# Antibody Fv variants against a Pandoraea XRE family transcriptional regulator

The binder covers a surface near the C-terminal end of its target sequence, an XRE family transcriptional regulator from Pandoraea. This surface consists mainly of a helix and the extended strand that follows it, with a few residues from the N-terminal region at its edge. The binder is an antibody Fv whose light-chain variable domain (VL) lies along the helix, while its heavy-chain variable domain (VH) covers the end of the helix and pairs with the strand. All structures and effects described here are predictions from models, and none has been checked at the bench.

Target sequence: MTIHHTHQLAILGEILIHSRHAKHLTTAELASHLNRPESFVIEYESGEYRLDLPELVDIADALGIDIVELVNLYQQRIWLSTARS

Starting design: VH: EVQLLESGGGLVQPGGSLRLSCAASGFTYSSRKSSWVRQAPGKGLEWVSSIIIPTGTTYYADSVKGRFTISRDNSKNTLYLQMNSLRAEDTAVYYCARPVPVDNDEDRTEMVWGQGTTVTVSS VL: QAVLTQPASLSASPGASASLTCTLRSGFNVDANIIYWYQQKPGSPPQYLLRYLSDSDKQQGSGVPSRFSGSKDASANAGILLISGLQSEDEADYYCMILYNNRLVFGGGTKLTVL

Modelled complex:
Amino acid sequence: MTIHHTHQLAILGEILIHSRHAKHLTTAELASHLNRPESFVIEYESGEYRLDLPELVDIADALGIDIVELVNLYQQRIWLSTARS
Amino acid sequence: EVQLLESGGGLVQPGGSLRLSCAASGFTYSSRKSSWVRQAPGKGLEWVSSIIIPTGTTYYADSVKGRFTISRDNSKNTLYLQMNSLRAEDTAVYYCARPVPVDNDEDRTEMVWGQGTTVTVSS
Amino acid sequence: QAVLTQPASLSASPGASASLTCTLRSGFNVDANIIYWYQQKPGSPPQYLLRYLSDSDKQQGSGVPSRFSGSKDASANAGILLISGLQSEDEADYYCMILYNNRLVFGGGTKLTVL
């Protein structure tokens, strides 16, 4: 079974971009907080990198976001999206 | 351009059944989440049920659980609400509501509502 | 206790501004929820006005005049619909909504009267 998540990953990336901007952080500054290369932040924000749950929790912690609120906001944005039939 | 049309409402006795339909036109895709919302005469809006694509997972308001079933027919781009064991308090205008892309941008959607179909449950 | 609370009615003069509030119950964080706004005139279905999460994440509904705008008052835990330059056709019921726990949650609505 193949899972198609390019759209969903882009939605998650947008949420994380807005959250990073709300904290007034550059991609380089956030990457430094995460102890990861800047390319990691750029790639997950574009939706090209598949975050796993531990990575998402680490990012939420670095951004000062409650992980439960983040997941709820993700579900809200997914609710607004469409899929081709 | 995009239109939703509800149908299947009518007058029914308590304990009866009705099946509502919501046909969509003006687009070629399935909404990620589609919902039924109702409004009793002189009252506010009340969420009834939602269905999520692609899983087909369904959610219901506590007031309708076990009596109503939401479903979808992808081939006809149609949303259904099967209503069984109807009660007087189910009397309302029933709307379907679906996210629709703005300017063909699938990431920019707005909620579109149909015109509603009236269900009257009276003995 | 209701999840979303709206005043039952509000009156304002033509040309003035109206500020409609949608207060989230304690335990909800307005800053973490997209607030949707709908207008409903008698005998008609609700019409989408806008949604607001933040100044960088918001959407005006198609054909909705720019005099309608969304904002938030975090100290009051409330979403706000601002209608400036009020016109007689703005007289309507206004509902706020959030998506929570896979449900649509509506406020009770505010009847706006333009006198």
């Amino acid at each position: 079974m193949t899972i198609h998540h390019t759209h969903q990953l882009a939605i998650l990336g947008e949420i994380l971009i807005h959250s990073r901007h709300a904290k007034h952080l550059t991609t380089a500054e956030l990457a430094s907080h995460l102890n990861r290369p800047e390319s990691f932040v750029i790639e997950y924000e574009s939706g090209e990198y598949r975050l796993d749950l531990p990575e998402l929790v680490d990012i939420a912690d670095a951004l000062g976001i409650d992980i439960v609120e983040l997941v709820n906001l993700y579900q809200q944005r997914i609710w607004l999206s469409t899929a081709r039939s | 351009e995009v239109q939703l049309l509800e149908s299947g409402g009518g007058l029914v006795q308590p304990g009866g059944s009705l099946r509502l339909s919501c046909a969509a036109s003006g687009f070629t895709y399935s909404s990620r989440k589609s919902s039924w919302v109702r409004q009793a005469p002189g009252k506010g809006l009340e969420w009834v049920s939602s269905i999520i694509i692609p899983t087909g997972t369904t959610y219901y308001a506590d007031s309708v659980k076990g009596r109503f079933t939401i479903s979808r027919d992808n081939s006809k781009n149609t949303l259904y609400l099967q209503m069984n064991s109807l009660r007087a308090e189910d009397t309302a205008v029933y709307y379907c509501a679906r996210p629709v892309p703005v300017d063909n941008d699938e990431d920019r959607t707005e909620m579109v509502w149909g015109q509603g179909t009236t269900v009257t449950v009276s003995s | 206790q209701a999840v979303l609370t709206q005043p039952a009615s509000l009156s304002a003069s033509p040309g003035a501004s109206a500020s409609l509030t949608c207060t989230l119950r304690s335990g909800f964080n307005v800053d973490a929820n997209i607030i949707y706004w709908y207008q409903q005139k008698p005998g008609s279905p609700p019409q989408y006005l806008l949604r607001y999460l933040s100044d960088s994440d918001k959407q005006q509904g198609s054909g909705v005049p720019s005099r309608f705008s969304g904002s938030k008052d975090a100290s009051a835990n409330a979403g706000i619909l601002l209608i400036s330059g009020l016109q007689s056709e703005d007289e309507a019921d206004y509902y706020c909504m959030i998506l929570y726990n896979n449900r649509l949650v509506f406020g009770g609505g505010t009847k706006l009267t333009v006198l």

Residues are numbered sequentially along each chain, not by an antibody numbering scheme. Each trial applies one or two mutations to the incumbent, the best design so far, and is judged against it.

## Around target Trp79

Trial 1, VH Lys33Gly, is favored by the calculation and becomes the incumbent. In the starting design, this CDR-H1 lysine lies against target Trp79. Glycine keeps only a marginal contact, but VH Ser50 and Ile52 now pack against the tryptophan, and VH Tyr29 gains a hydrogen bond to target Arg84. Packing is lost between VH Glu106 and target Arg84, and between VH Thr109 and target Leu80. Removing the long, charged side chain plausibly gives the indole ring room to settle against CDR-H2.

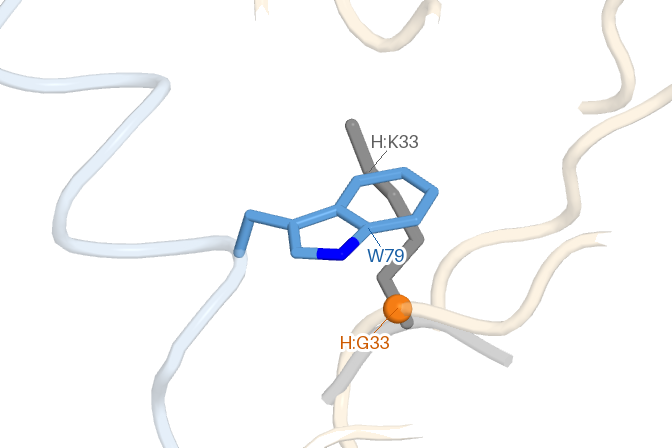
VH Lys33Gly is shown with the old side chain in gray, the new residue in orange and target Trp79 in blue. Dashes in these pictures mark polar contacts in a single prediction; the text counts only contacts that most of the models share.

Trial 2 introduces VH Ile52His, which the calculation disfavors. Either residue at this CDR-H2 position packs against target Trp79, but the variant loses the contact of VL Asn102 with that ring and the backbone hydrogen bond between VH Thr28 and target Ser85. A polar, planar imidazole may fit beside the indole less well than a branched aliphatic group.

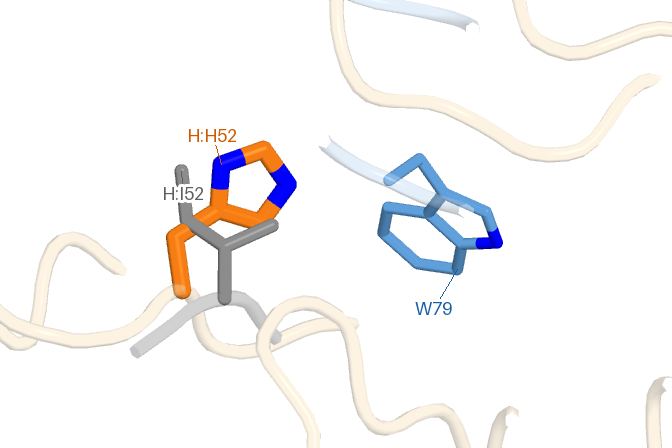
VH Ile52His is shown beside target Trp79.

In trial 3, VL Leu99Lys is strongly disfavored. The CDR-L3 leucine rests against target Gln76 and Trp79, and its backbone forms a hydrogen bond to Gln76. The lysine variant cannot be placed reliably on the target, so there are no new contacts to compare. One likely cause is the cost of burying a charge where a hydrophobic side chain sat.

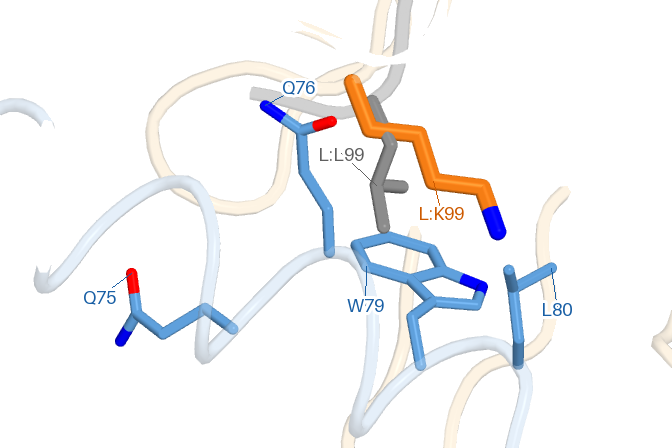
VL Leu99Lys is shown with target Gln75, Gln76, Trp79 and Leu80.

Trial 4 combines VH Gly33Arg with VH Pro54Ile, and the calculation strongly disfavors the pair. In the incumbent, the glycine only grazes target Trp79, and the CDR-H2 proline has no consistent target contact. The variant again yields no trustworthy binding geometry. Arginine may crowd the tryptophan, as lysine seems to, but replacing the proline could also reshape its loop, and the two effects cannot be separated.

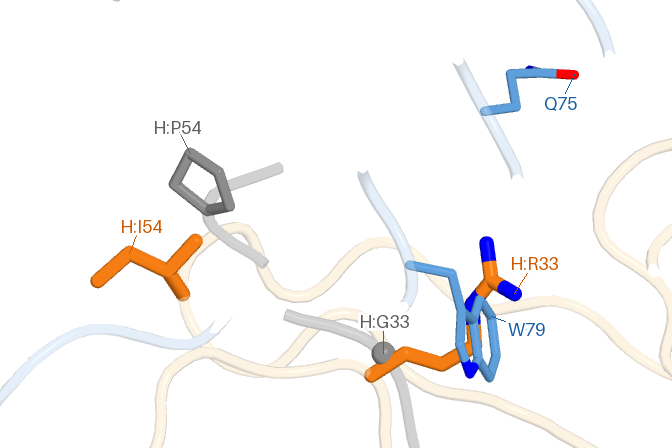
VH Gly33Arg and Pro54Ile are shown near target Gln75 and Trp79, with the variant superimposed on the earlier design's pose.

## Charged residues on the target surface

Trial 5 tests VL Arg51Glu, and the mutation is disfavored. This framework arginine packs against target Leu80, whereas glutamate instead forms a salt bridge with target Arg77. Elsewhere, VH Gly33 gains a backbone hydrogen bond with target Trp79, and VH Tyr29 loses its hydrogen bond to target Arg84. The new charge pair apparently does not make up for what is lost, which includes the cover that arginine's long side chain gives the leucine.

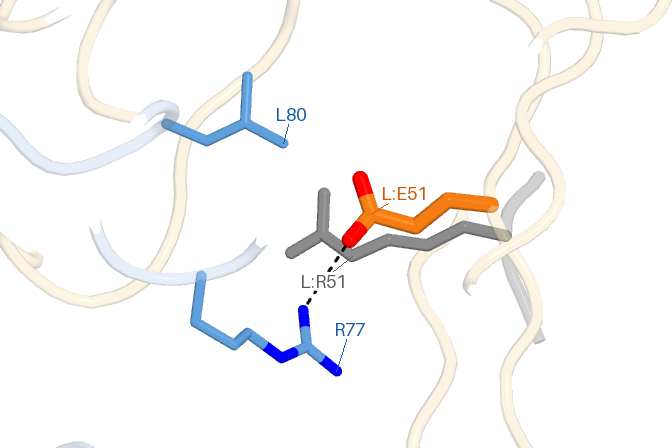
VL Arg51Glu is shown with target Arg77 and Leu80.

VL Ala32Ser, in trial 6, is neither favored nor disfavored, so alanine stays. Both small residues at this CDR-L1 position touch target Glu69. The added hydroxyl makes no new hydrogen bond to the target, which is consistent with the lack of effect.

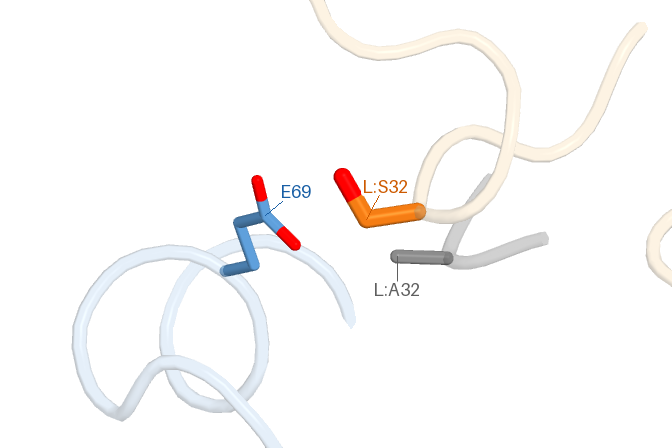
VL Ala32Ser is shown beside target Glu69.

In trial 7, the calculation disfavors VL Asp57His. The CDR-L2 aspartate forms a salt bridge with target Arg77, and both packs against and hydrogen-bonds to target His18. Histidine only rests against Arg77. VL Ile34 also loses its packing with target Leu73 and Arg77, as does VL Leu99 with target Gln76, although VL Asn33 gains a hydrogen bond to target Asn72. A compact carboxylate appears to suit this site better than a larger, mostly neutral ring.

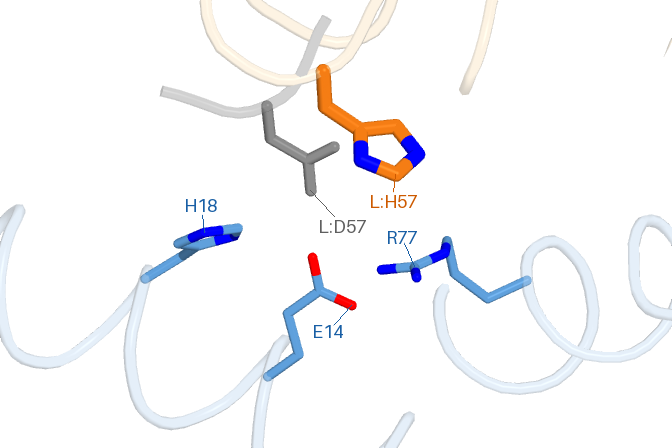
VL Asp57His is shown with target Glu14, His18 and Arg77.

Trial 8 pairs VH Glu106Ser with VL Asp57Asn and is disfavored. The CDR-H3 glutamate gives up its salt bridge with target Arg84, leaving a serine that just brushes target Thr82. The asparagine retains only a faint contact with target Arg77 and none with His18. Contacts from VH Thr28 and Tyr29 to the target strand also drop away, while VL Asn33 again gains its bond to target Asn72. Removing the acidic partners of the target arginines is a plausible cause, but neither mutation is tested alone.

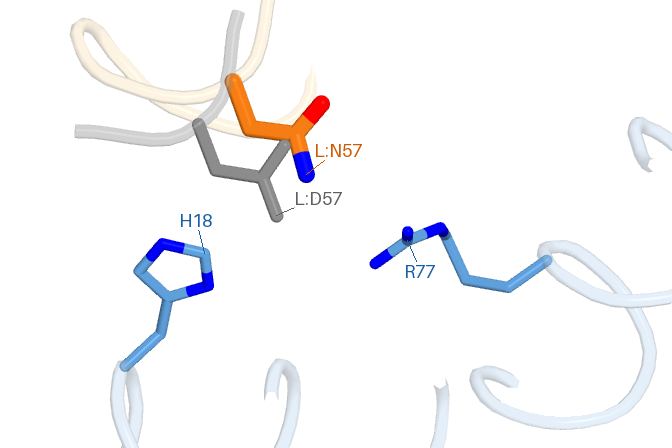
VL Asp57Asn is shown with target His18 and Arg77.

## The CDR3 loops at the end of the helix

Trial 9, VL Leu99Phe, is disfavored by the calculation. Phenylalanine keeps the packing against target Gln76 and Trp79 and also reaches Gln75, but the backbone hydrogen bond to Gln76 disappears. VH Arg32 gains contact with target Thr82, whereas VH Thr28 loses its hydrogen bonds to target Ser85 and VH Tyr29 its packing with target Ala83. The bulky ring may shift the Fv enough to disturb backbone contacts both nearby and along the strand.

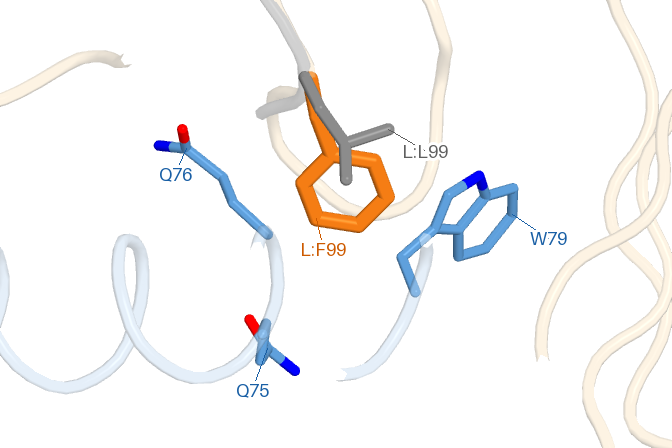
VL Leu99Phe is shown with target Gln75, Gln76 and Trp79.

In trial 10, VH Pro99Val makes essentially no difference to the calculation and is not kept. Valine packs against target Trp79 and Leu80 just as the CDR-H3 proline does, although nearby VH Pro101 loses contact with target Thr82. Either compact, nonpolar side chain seems adequate here.

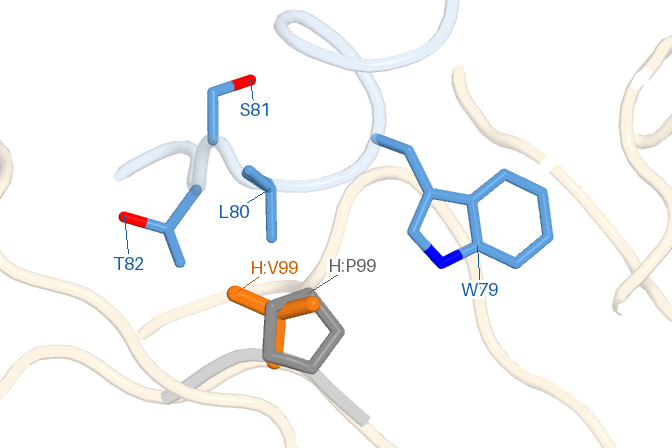
VH Pro99Val is shown with target Trp79, Leu80, Ser81 and Thr82.

## The CDR1 loops and CDR-L3 along the helix

Trial 11 introduces VL Ala32Leu, which the calculation favors, and the variant becomes the incumbent. Leucine lies against target Glu69, as alanine does. New hydrogen bonds join VH Asn104 to target Arg84 and the VL Asn101 backbone to target Asn72, while some contacts of VH Thr28 and Tyr29 with the strand are lost. The larger side chain may cover more of the helix than alanine or serine can, but its partner is unchanged and the contacts do not clearly explain the gain.

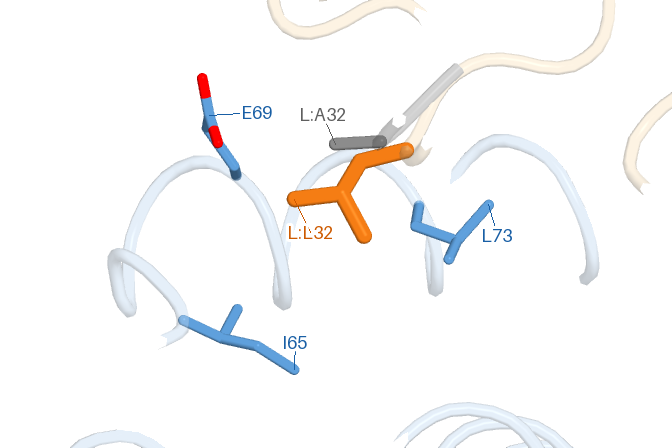
VL Ala32Leu is shown with target Ile65, Glu69 and Leu73.

The calculation is indifferent to VL Leu99Thr in trial 12, and the incumbent stands. Threonine preserves the backbone hydrogen bond to target Gln76 and the contact with Trp79, but no longer packs against Gln76. VL Ile34 gains packing with target Arg77, as does VL Leu104 with target Trp79, while the hydrogen bonds acquired in trial 11 disappear. These changes appear to offset one another.

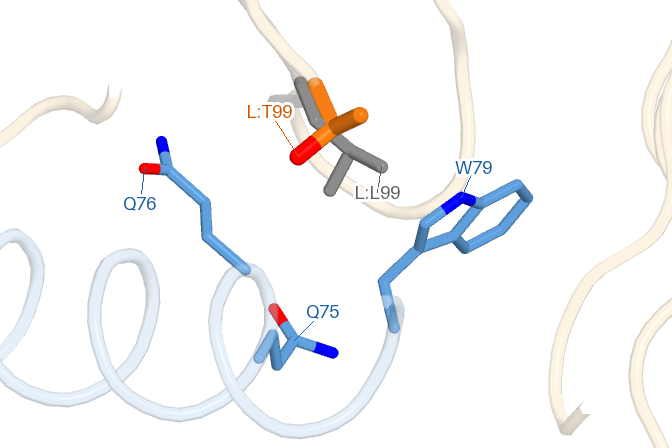
VL Leu99Thr is shown with target Gln75, Gln76 and Trp79.

Trial 13 combines VH Arg32Tyr with VL Leu99Thr; the pair is favored, and both are carried forward. The CDR-H1 arginine packs against target Ile78 and Ser81. Tyrosine keeps those contacts, reaches target Trp79 and forms a backbone hydrogen bond with Ser81. Threonine behaves as in trial 12, and the same hydrogen bonds are lost elsewhere, while VH Thr28, VH Tyr29 and VL Ile34 gain contacts with target Ser85, Arg84 and Arg77, respectively. Because threonine alone is neutral, the gain probably comes from tyrosine, at least in this pairing. Its aromatic ring may suit the neighboring isoleucine and tryptophan better than a flexible, charged chain.

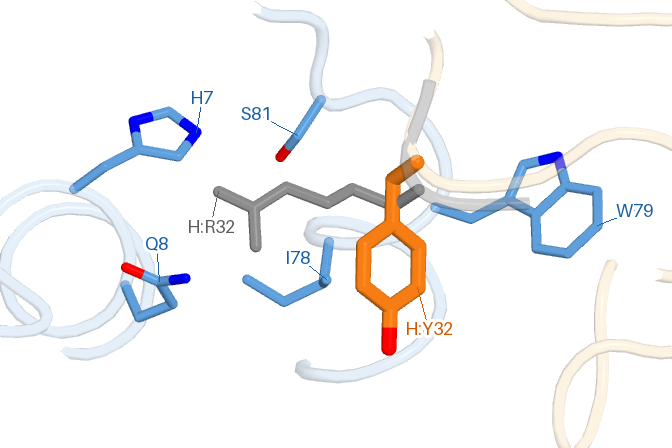
VH Arg32Tyr is shown with target His7, Gln8, Ile78, Trp79 and Ser81.

In trial 14, VL Thr99Ser is disfavored. The backbone hydrogen bond to target Gln76 survives, but both this position and VL Asn102 lose their packing against target Trp79. A new backbone hydrogen bond from VH Glu106 to target Thr82 evidently does not compensate. Threonine's methyl group seems to supply the nonpolar contact that leucine also provides and serine lacks.

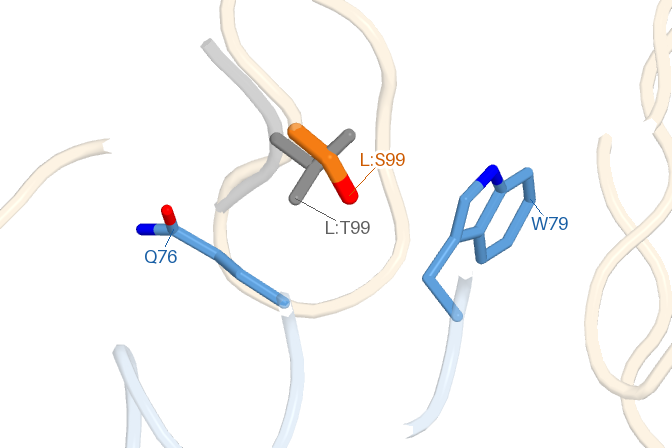
VL Thr99Ser is shown with target Gln76 and Trp79.

Trial 15 tests VL Tyr100Asn, which comes out about level with the incumbent and is not adopted. The CDR-L3 tyrosine lies against target Asn72, which the shorter asparagine scarcely reaches. A backbone hydrogen bond to target Gln76 is lost at VL Thr99 and gained at VL Leu32. The aromatic contact therefore appears dispensable in this setting.

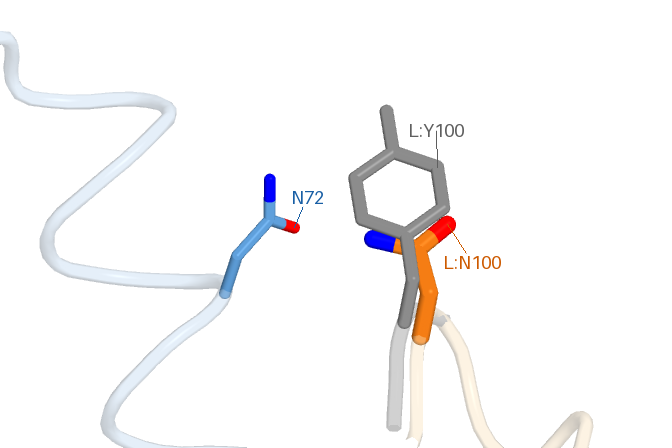
VL Tyr100Asn is shown beside target Asn72.

## The interface as a whole

The best design overall is that of trial 13, which carries VH Arg32Tyr, VH Lys33Gly, VL Ala32Leu and VL Leu99Thr. The calculation strongly favors it over the starting design, and its interface is predicted with confidence.

Final design: VH: EVQLLESGGGLVQPGGSLRLSCAASGFTYSSYGSSWVRQAPGKGLEWVSSIIIPTGTTYYADSVKGRFTISRDNSKNTLYLQMNSLRAEDTAVYYCARPVPVDNDEDRTEMVWGQGTTVTVSS VL: QAVLTQPASLSASPGASASLTCTLRSGFNVDLNIIYWYQQKPGSPPQYLLRYLSDSDKQQGSGVPSRFSGSKDASANAGILLISGLQSEDEADYYCMITYNNRLVFGGGTKLTVL

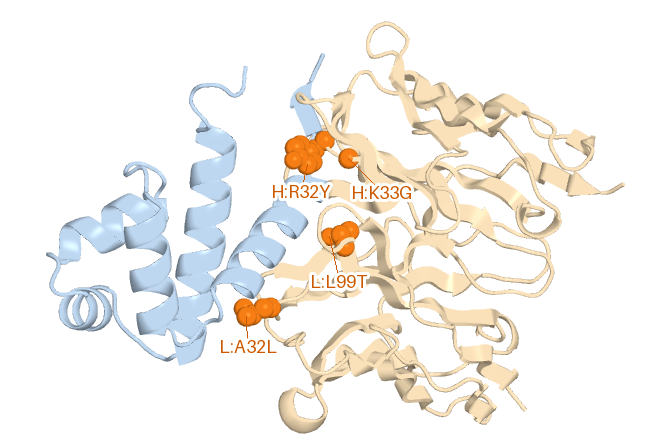
The final complex is shown with the target in pale blue, the binder in pale orange and the side chains that differ from the start as orange spheres.

The predictions favor a binder that surrounds target Trp79 and Leu80 with largely nonpolar contacts without crowding them. That means tyrosine at VH 32, glycine at VH 33, an aliphatic residue such as isoleucine at VH 52, and proline or valine at VH 99. VL 99 does best with leucine or threonine, which reach the tryptophan while preserving the backbone hydrogen bond to target Gln76. Beyond this core, the CDR-H1 backbone pairs with target Ser81, Ala83 and Ser85 in the final model.

Along the helix, the predictions favor leucine at VL 32 against target Glu69, aspartate at VL 57 opposite target Arg77, and arginine at VL 51 against target Leu80, while VL 100 accepts either tyrosine or asparagine. They argue against long, basic side chains at VH 33 or VL 99, residues as bulky as phenylalanine or as small as serine at VL 99, histidine at VH 52, loss of the carboxylate at VL 57, and trading the packing at VL 51 for a salt bridge.